# A nanobody against an OmpA-like domain

The surface this nanobody covers runs along a helix and spreads onto nearby loops and strands, mixing hydrophobic side chains with charged ones. It belongs to an OmpA-like domain-containing protein from an Ignavibacteriota bacterium.

Target sequence: MYVVGHTDMTGGFEYNVGLSLKRAHAVVKALVNEYDIVAERLAGKGAGPLCPVGSNKNENGRKLNRRVELVEM

Starting nanobody: QVQLAESGGGLVQAGGSLRLSCAASGRTSLIAFIGWFRQAPGKERDFVAGILLSSGRTYYADSVKGRFTITRDNYKNTLYLQMDSLKPEDTAVYYCKGLLVDDDSPSVDFVWGQGTLVTVSS

Structure prediction before any mutation:
Amino acid sequence: MYVVGHTDMTGGFEYNVGLSLKRAHAVVKALVNEYDIVAERLAGKGAGPLCPVGSNKNENGRKLNRRVELVEM
Amino acid sequence: QVQLAESGGGLVQAGGSLRLSCAASGRTSLIAFIGWFRQAPGKERDFVAGILLSSGRTYYADSVKGRFTITRDNYKNTLYLQMDSLKPEDTAVYYCKGLLVDDDSPSVDFVWGQGTLVTVSS
């Protein structure tokens, strides 16, 4: 099971991939350390801006894209 | 800014039920995870149950599994904790704690509610 970080399309691609990955890792670490969730079931991944769910042309859409998802693989 | 407010606590007899609410306001899109914690007198604050908001996946401490259920109302930005088959050891102040994901950095932050008292009498 994966915690997947996402960004909007603001900024550079490599920066956003890195940001999304760091965000996912921070979330996984917090879930383990602050909420006592078992780490073996969680892995952090970064998708950068590649999976938008809202329009990157307005702030409301960008807010939807700045998100973390749980993905079963 | 994100604020969390708990409600629904009270006095109930063992075997009874209560439903707690955790209402979120402000920039609620920043919230990735909400968890319920409880603190009994003289004890540390313990994780009870939580939900990952993007997927709806729920997590429960072993001590409450099968008795407590998380639900949510996305229209009201409110998370509920349904507590059934209550026992005296469930007596505690219950808090909700939000995990916040920053828009512009990889860091995370947290917000706590003020707490709501649950007393289970034998």
């Amino acid at each position: 099971m994966y915690v997947v970080g996402h960004t909007d399309m603001t900024g550079g691609f490599e920066y956003n991939v890195g940001l999304s990955l760091k965000r996912a890792h921070a979330v996984v670490k917090a879930l383990v350390n602050e909420y006592d969730i078992v780490a073996e079931r969680l892995a952090g991944k970064g998708a950068g801006p590649l999976c938008p769910v809202g329009s990157n042309k307005n702030e409301n859409g960008r807010k939807l894209n700045r998100r973390v998802e749980l993905v079963e693989m | 800014q994100v604020q969390l407010a708990e409600s629904g606590g009270g006095l109930v007899q063992a075997g009874g039920s209560l439903r707690l609410s955790c209402a979120a306001s402000g920039r609620t899109s920043l919230i990735a995870f909400i968890g319920w914690f409880r603190q009994a007198p003289g004890k540390e604050r313990d994780f009870v149950a939580g939900i990952l908001l993007s997927s709806g996946r729920t997590y429960y401490a072993d001590s409450v599994k099968g008795r407590f259920t998380i639900t949510r109302d996305n229209y009201k930005n409110t998370l509920y904790l349904q507590m059934d088959s209550l026992k005296p050891e469930d007596t505690a102040v219950y808090y909700c704690k939000g995990l916040l994901v920053d828009d512009d950095s990889p860091s995370v932050d947290f917000v706590w509610g003020q707490g709501t008292l649950v007393t289970v009498s034998s």

All structures and binding effects here are computed, and however believable, none has been measured. Residues are numbered sequentially along each chain, not by an antibody scheme. Each mutant is built from and compared with the incumbent, the leading design at that point. The first incumbent is the starting nanobody, which has no reliably modelled position on the target.

## The CDR2 and CDR3 loops

What does S55Y+L99F, in CDR2 and CDR3 respectively, do to the starting nanobody?

The predicted effect is negative. Both changes add aromatic bulk, but neither design docks convincingly, so contacts cannot explain the result.

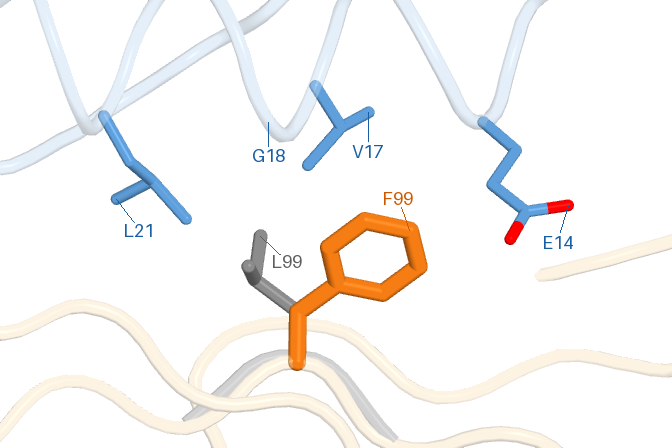
L99F near target E14, V17, G18 and L21, with the old binder laid onto the new pose; old side chains are gray, new ones orange and target residues blue. In every panel, a dashed line is a polar contact in that particular model; the text follows the consensus of the predictions, so the two can differ.

How does S55D+D104Y fare in the same loops?

It is predicted to be advantageous and becomes the incumbent. A credible complex appears, in which binder D55 grazes target L70. Binder Y104 rests against target T10 and R66, hydrogen-bonds to R66 and uses its backbone to bond with target Y15. The richer contacts are at 104, though this pair alone cannot assign credit.

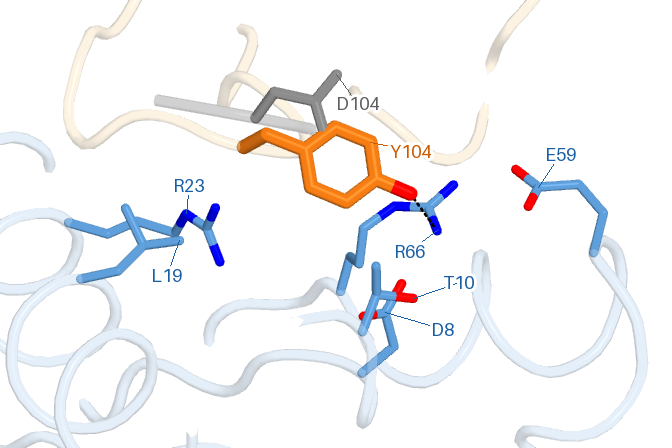
D104Y with target D8, T10, R23 and R66.

What happens with Y104D, which restores the original aspartate and keeps D55?

The calculation disfavors it. The ring that lay against target T10 and R66 is gone, and the docking becomes uncertain. D55 is apparently insufficient without the tyrosine.

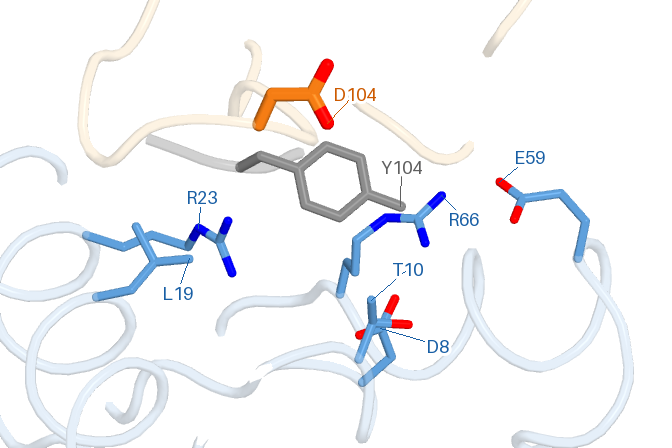
Y104D with target D8, T10, R23 and R66.

What follows from L52R+S107D, in CDR2 and CDR3?

The predicted effect is strongly negative, and no dependable complex remains. Binder L52 had nestled against target L70, while S107 had no lasting partner. Putting a charge into a leucine pairing is the likelier problem, but the changes are not separated here.

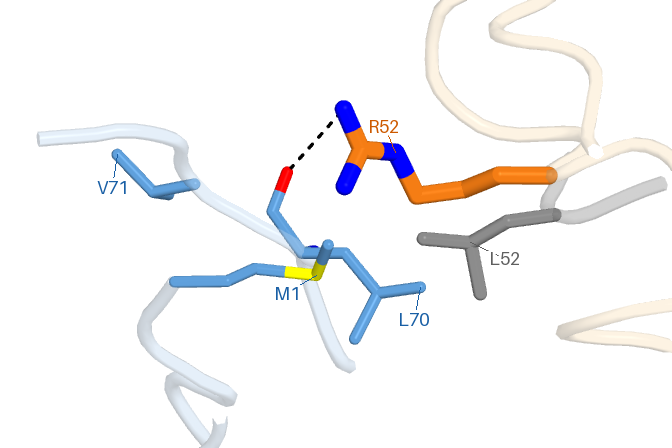
L52R with target M1, L70 and V71.

How does Y104S compare with the incumbent?

It is predicted to be damaging, and the placement again becomes unreliable. Serine offers a hydroxyl without the ring, which suggests that tyrosine's reach and flat surface matter against target T10 and R66.

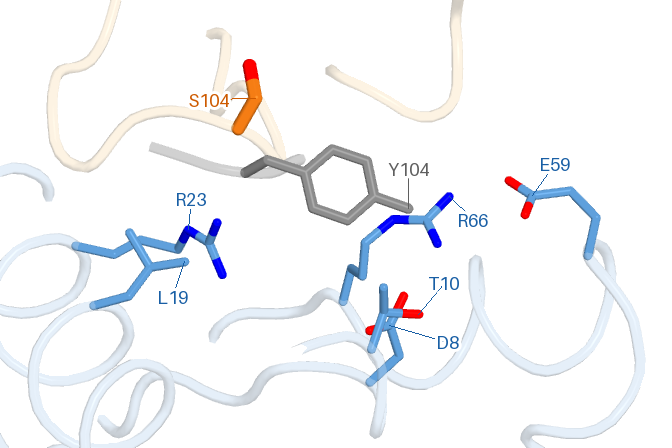
Y104S with target D8, T10, R23 and R66.

What does Y59K do in CDR2?

This mutant is disfavored by the calculation. Binder Y59 covers target I37, whereas with lysine the complex is poorly defined. A flexible, charged side chain is probably a poor substitute for a ring beside isoleucine.

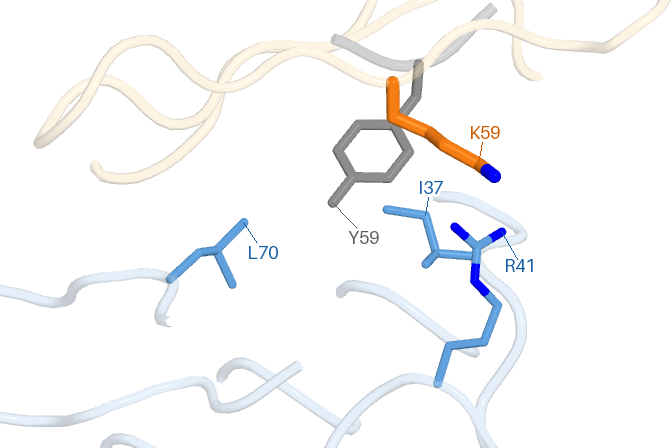
Y59K with target I37, R41 and L70.

## CDR1 and CDR3 beside the basic patch

What is the effect of S29D in CDR1?

The predicted effect is positive, and D29 is carried forward. The serine only brushed target K63, while aspartate sits firmly against it. An acid plausibly suits this basic neighborhood, although no salt bridge is modelled and binder R27 also comes close to the like-charged K63.

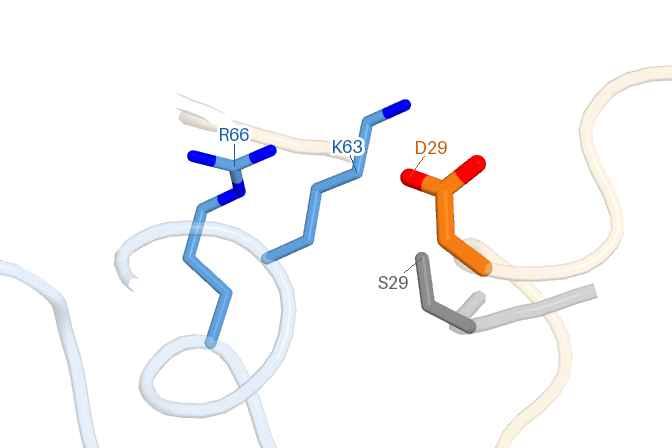
S29D with target K63 and R66.

How does V101L fare in CDR3?

It is strongly favored by the calculation and becomes the incumbent. Valine made only glancing contact with target R23 and V27. The longer leucine lies against target R23 and R67, whose hydrocarbon stems can offer a nonpolar surface. Binder Y104 also gains a hydrogen bond to target T10, suggesting that the whole loop seats better.

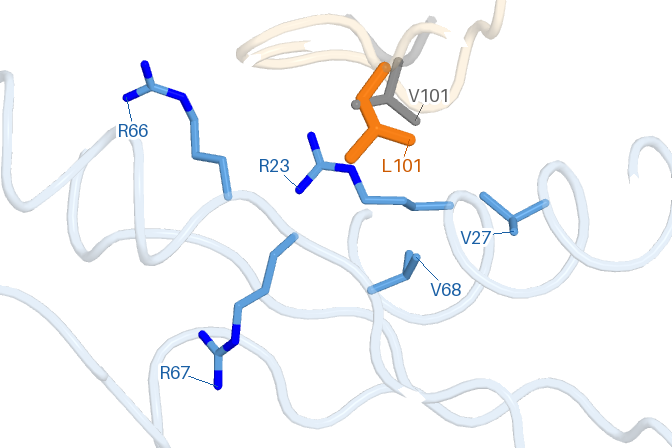
V101L with target R23, V27, R66 and R67.

What comes of D102S+Y104D in the same loop?

The pair is predicted to be very damaging. Binder position 102 keeps its backbone hydrogen bond to target R23. In this incumbent, Y104 both touches and hydrogen-bonds to target D8, T10 and R66, and aspartate retains only the backbone link to target Y15. That points to position 104 as the probable cause.

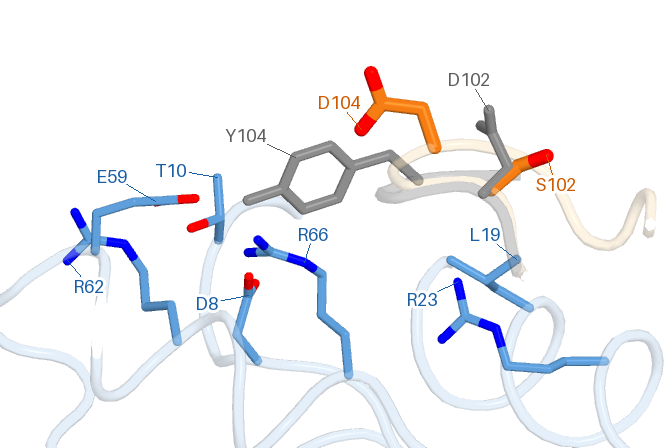
D102S+Y104D with target D8, T10, R23 and R66.

What about S105W+V108Y, farther along CDR3?

The predicted effect is sharply negative, with no trustworthy docking. Binder S105 had skimmed target Y15, L19 and R23, and V108 had rested on target A26. Large rings may not fit so close to the helix, though either change could be responsible.

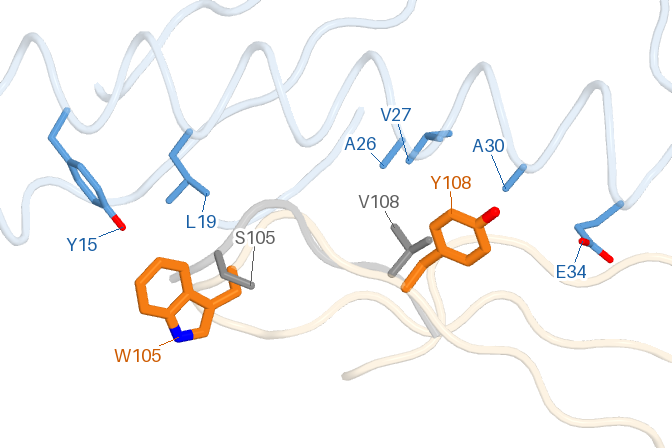
S105W+V108Y with target Y15, L19, A26 and A30.

How does the calculation treat L101F?

It strongly disfavors the change. Phenylalanine keeps leucine's contacts with target R23 and R67 and reaches R66 too, but binder Y104 loses its hydrogen bond to target T10. With valine seemingly too short and the rigid ring perhaps displacing the loop, leucine looks like the best fit of the three.

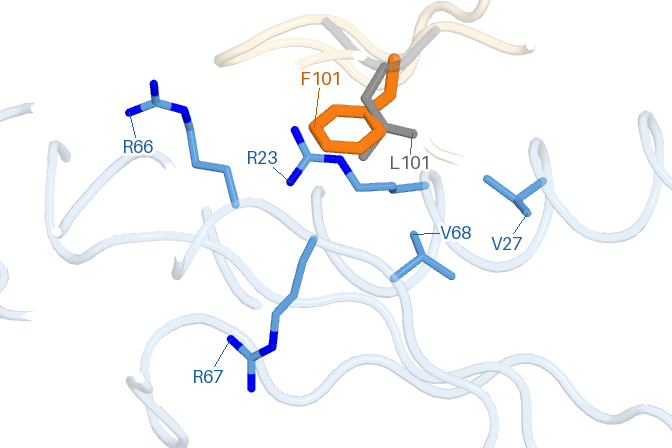
L101F with target R23, R66 and R67.

## The rim and core of the interface

What does L53M+S107D do, in CDR2 and CDR3?

It is predicted to be tolerated, with essentially no change, so the incumbent stays. Neither position holds a persistent contact with the target before or after. This makes L52R the stronger suspect in the earlier pair containing S107D.

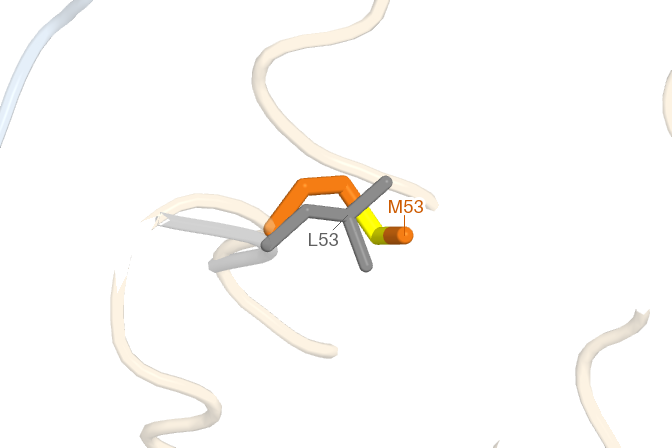
L53M, with no target residue near enough to draw.

What is the outcome of F110Y, late in CDR3?

The predicted effect is neutral, and F110 is retained. Either ring lies across target A30, E34 and Y35, and the added hydroxyl brings no evident benefit.

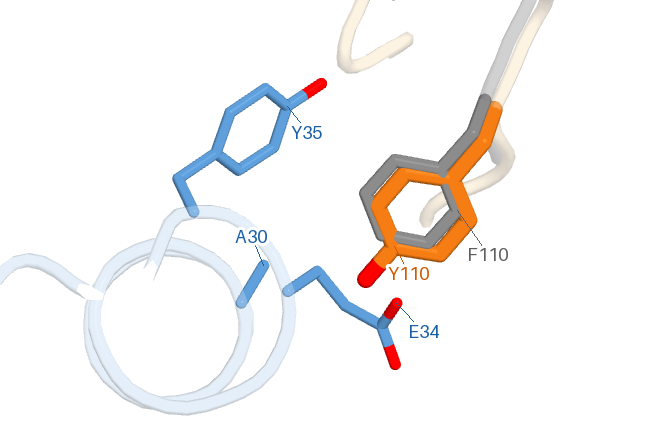
F110Y with target A30, E34 and Y35.

How does D103N in CDR3 turn out?

It is predicted to be highly damaging. Binder D103 forms a salt bridge with target R66 and a backbone hydrogen bond to target R23. Asparagine still touches and hydrogen-bonds to R66, but loses both of those links, and binder Y104's bond to target T10 also disappears. Since the side chains are similar in shape, the charge probably anchors this turn.

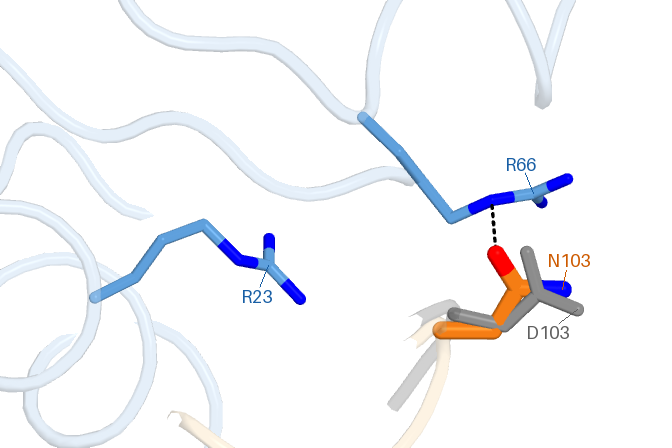
D103N with target R23 and R66.

What does Y104D do on its own, now that L101 is present?

The calculation strongly disfavors it. The backbone bond to target Y15 survives, but the contacts with target D8, T10 and R66 vanish. Aspartate may be too short to span them, and target D8 could repel it. This change alone could account for the result of D102S+Y104D.

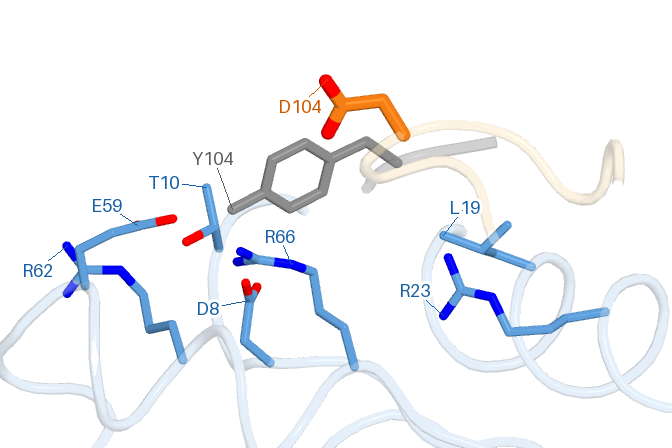
Y104D with target D8, T10, R62 and R66.

What happens with L30R+D102S, in CDR1 and CDR3?

The pair is predicted to be advantageous, and both changes enter the incumbent. Binder position 30 stays clear of the target, and 102 keeps its backbone bond to target R23. The only new feature is that binder D103 approaches the like-charged target E59. The contacts do not explain the gain, and neither change can be credited alone.

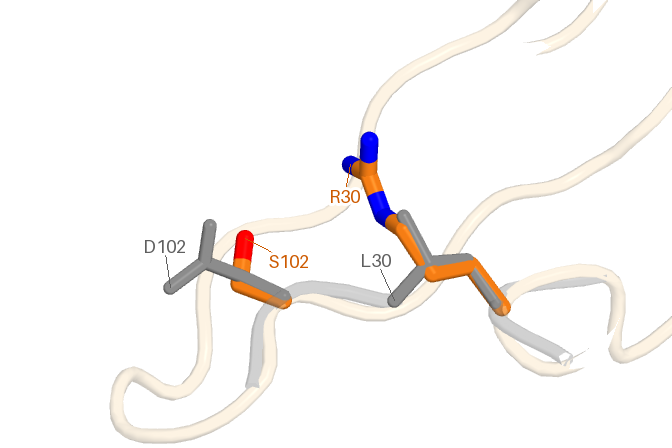
L30R+D102S, with no target residue near enough to draw.

## CDR3 along the helix

What is the effect of L99N?

The predicted effect is strongly negative. Binder L99 fits against target V27, A30 and Y35, with a backbone hydrogen bond to Y35. With asparagine, the binder can no longer be placed with confidence, probably because this hydrophobic patch offers a polar amide little in exchange for shedding water.

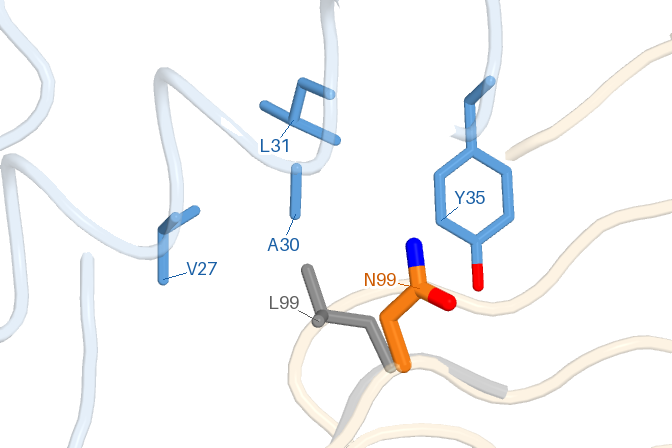
L99N with target V27, A30, L31 and Y35, the mutant laid onto the earlier design's pose.

And how does F110N fare?

It is disfavored by the calculation. Asparagine trades the ring's cover of target A30, E34 and Y35 for a hydrogen bond to E34, and binder K97 loses its backbone bond to Y35. Binder R27 and S54 gain contact with target K63 and E69 respectively, apparently too little to compensate. Given the tyrosine result, the ring seems to be what counts.

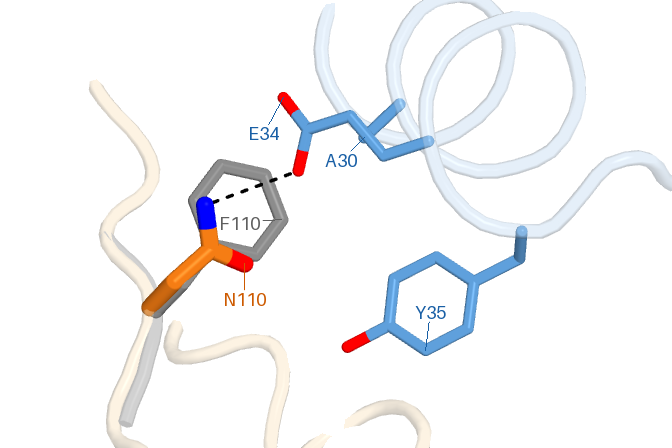
F110N with target A30, E34 and Y35.

## The interface as a whole

The best design carries S29D+L30R+S55D+V101L+D102S+D104Y. The calculation strongly favors it over the start and models its interface with confidence.

Final nanobody: QVQLAESGGGLVQAGGSLRLSCAASGRTDRIAFIGWFRQAPGKERDFVAGILLSDGRTYYADSVKGRFTITRDNYKNTLYLQMDSLKPEDTAVYYCKGLLLSDYSPSVDFVWGQGTLVTVSS

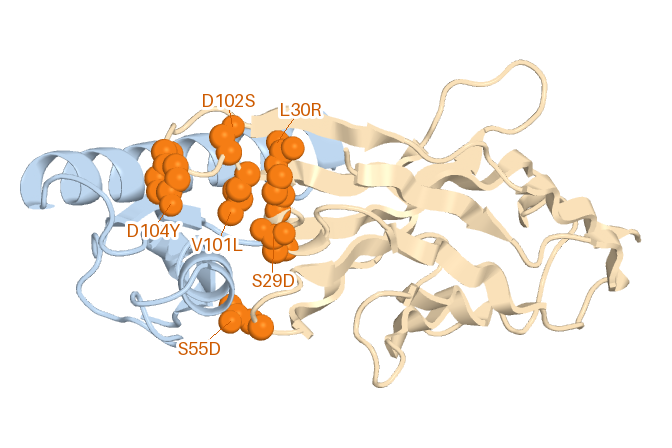
The whole final complex, with the target pale blue, the binder pale orange and side chains that differ from the start as orange spheres.

The predictions favor a binder whose CDR3 joins two regions of this target. At the polar, arginine-rich end, they favor leucine at binder 101 against target R23 and R67, aspartate at 103 paired with target R66, and tyrosine at 104 spanning target D8, T10 and R66. At the hydrophobic end, around target V27, A30 and Y35, they favor leucine at binder 99 and phenylalanine or tyrosine at 110.

Around this core, the predictions favor tyrosine at binder 59 beside target I37, aspartate at 29 beside target K63 and, less certainly, leucine at 52 against target L70. The final model also has binder F33, F37 and F47 gathered around target Y35, and salt bridges from binder K97 to target E34 and from binder R57 to target E40 and E72, though none of these binder residues is varied.

The predictions argue against neutralizing binder 103, shrinking 104, using valine or phenylalanine at 101, enlarging 105 and 108 together, or replacing the hydrophobic surfaces at 59, 99 and 110 with charged or small polar side chains.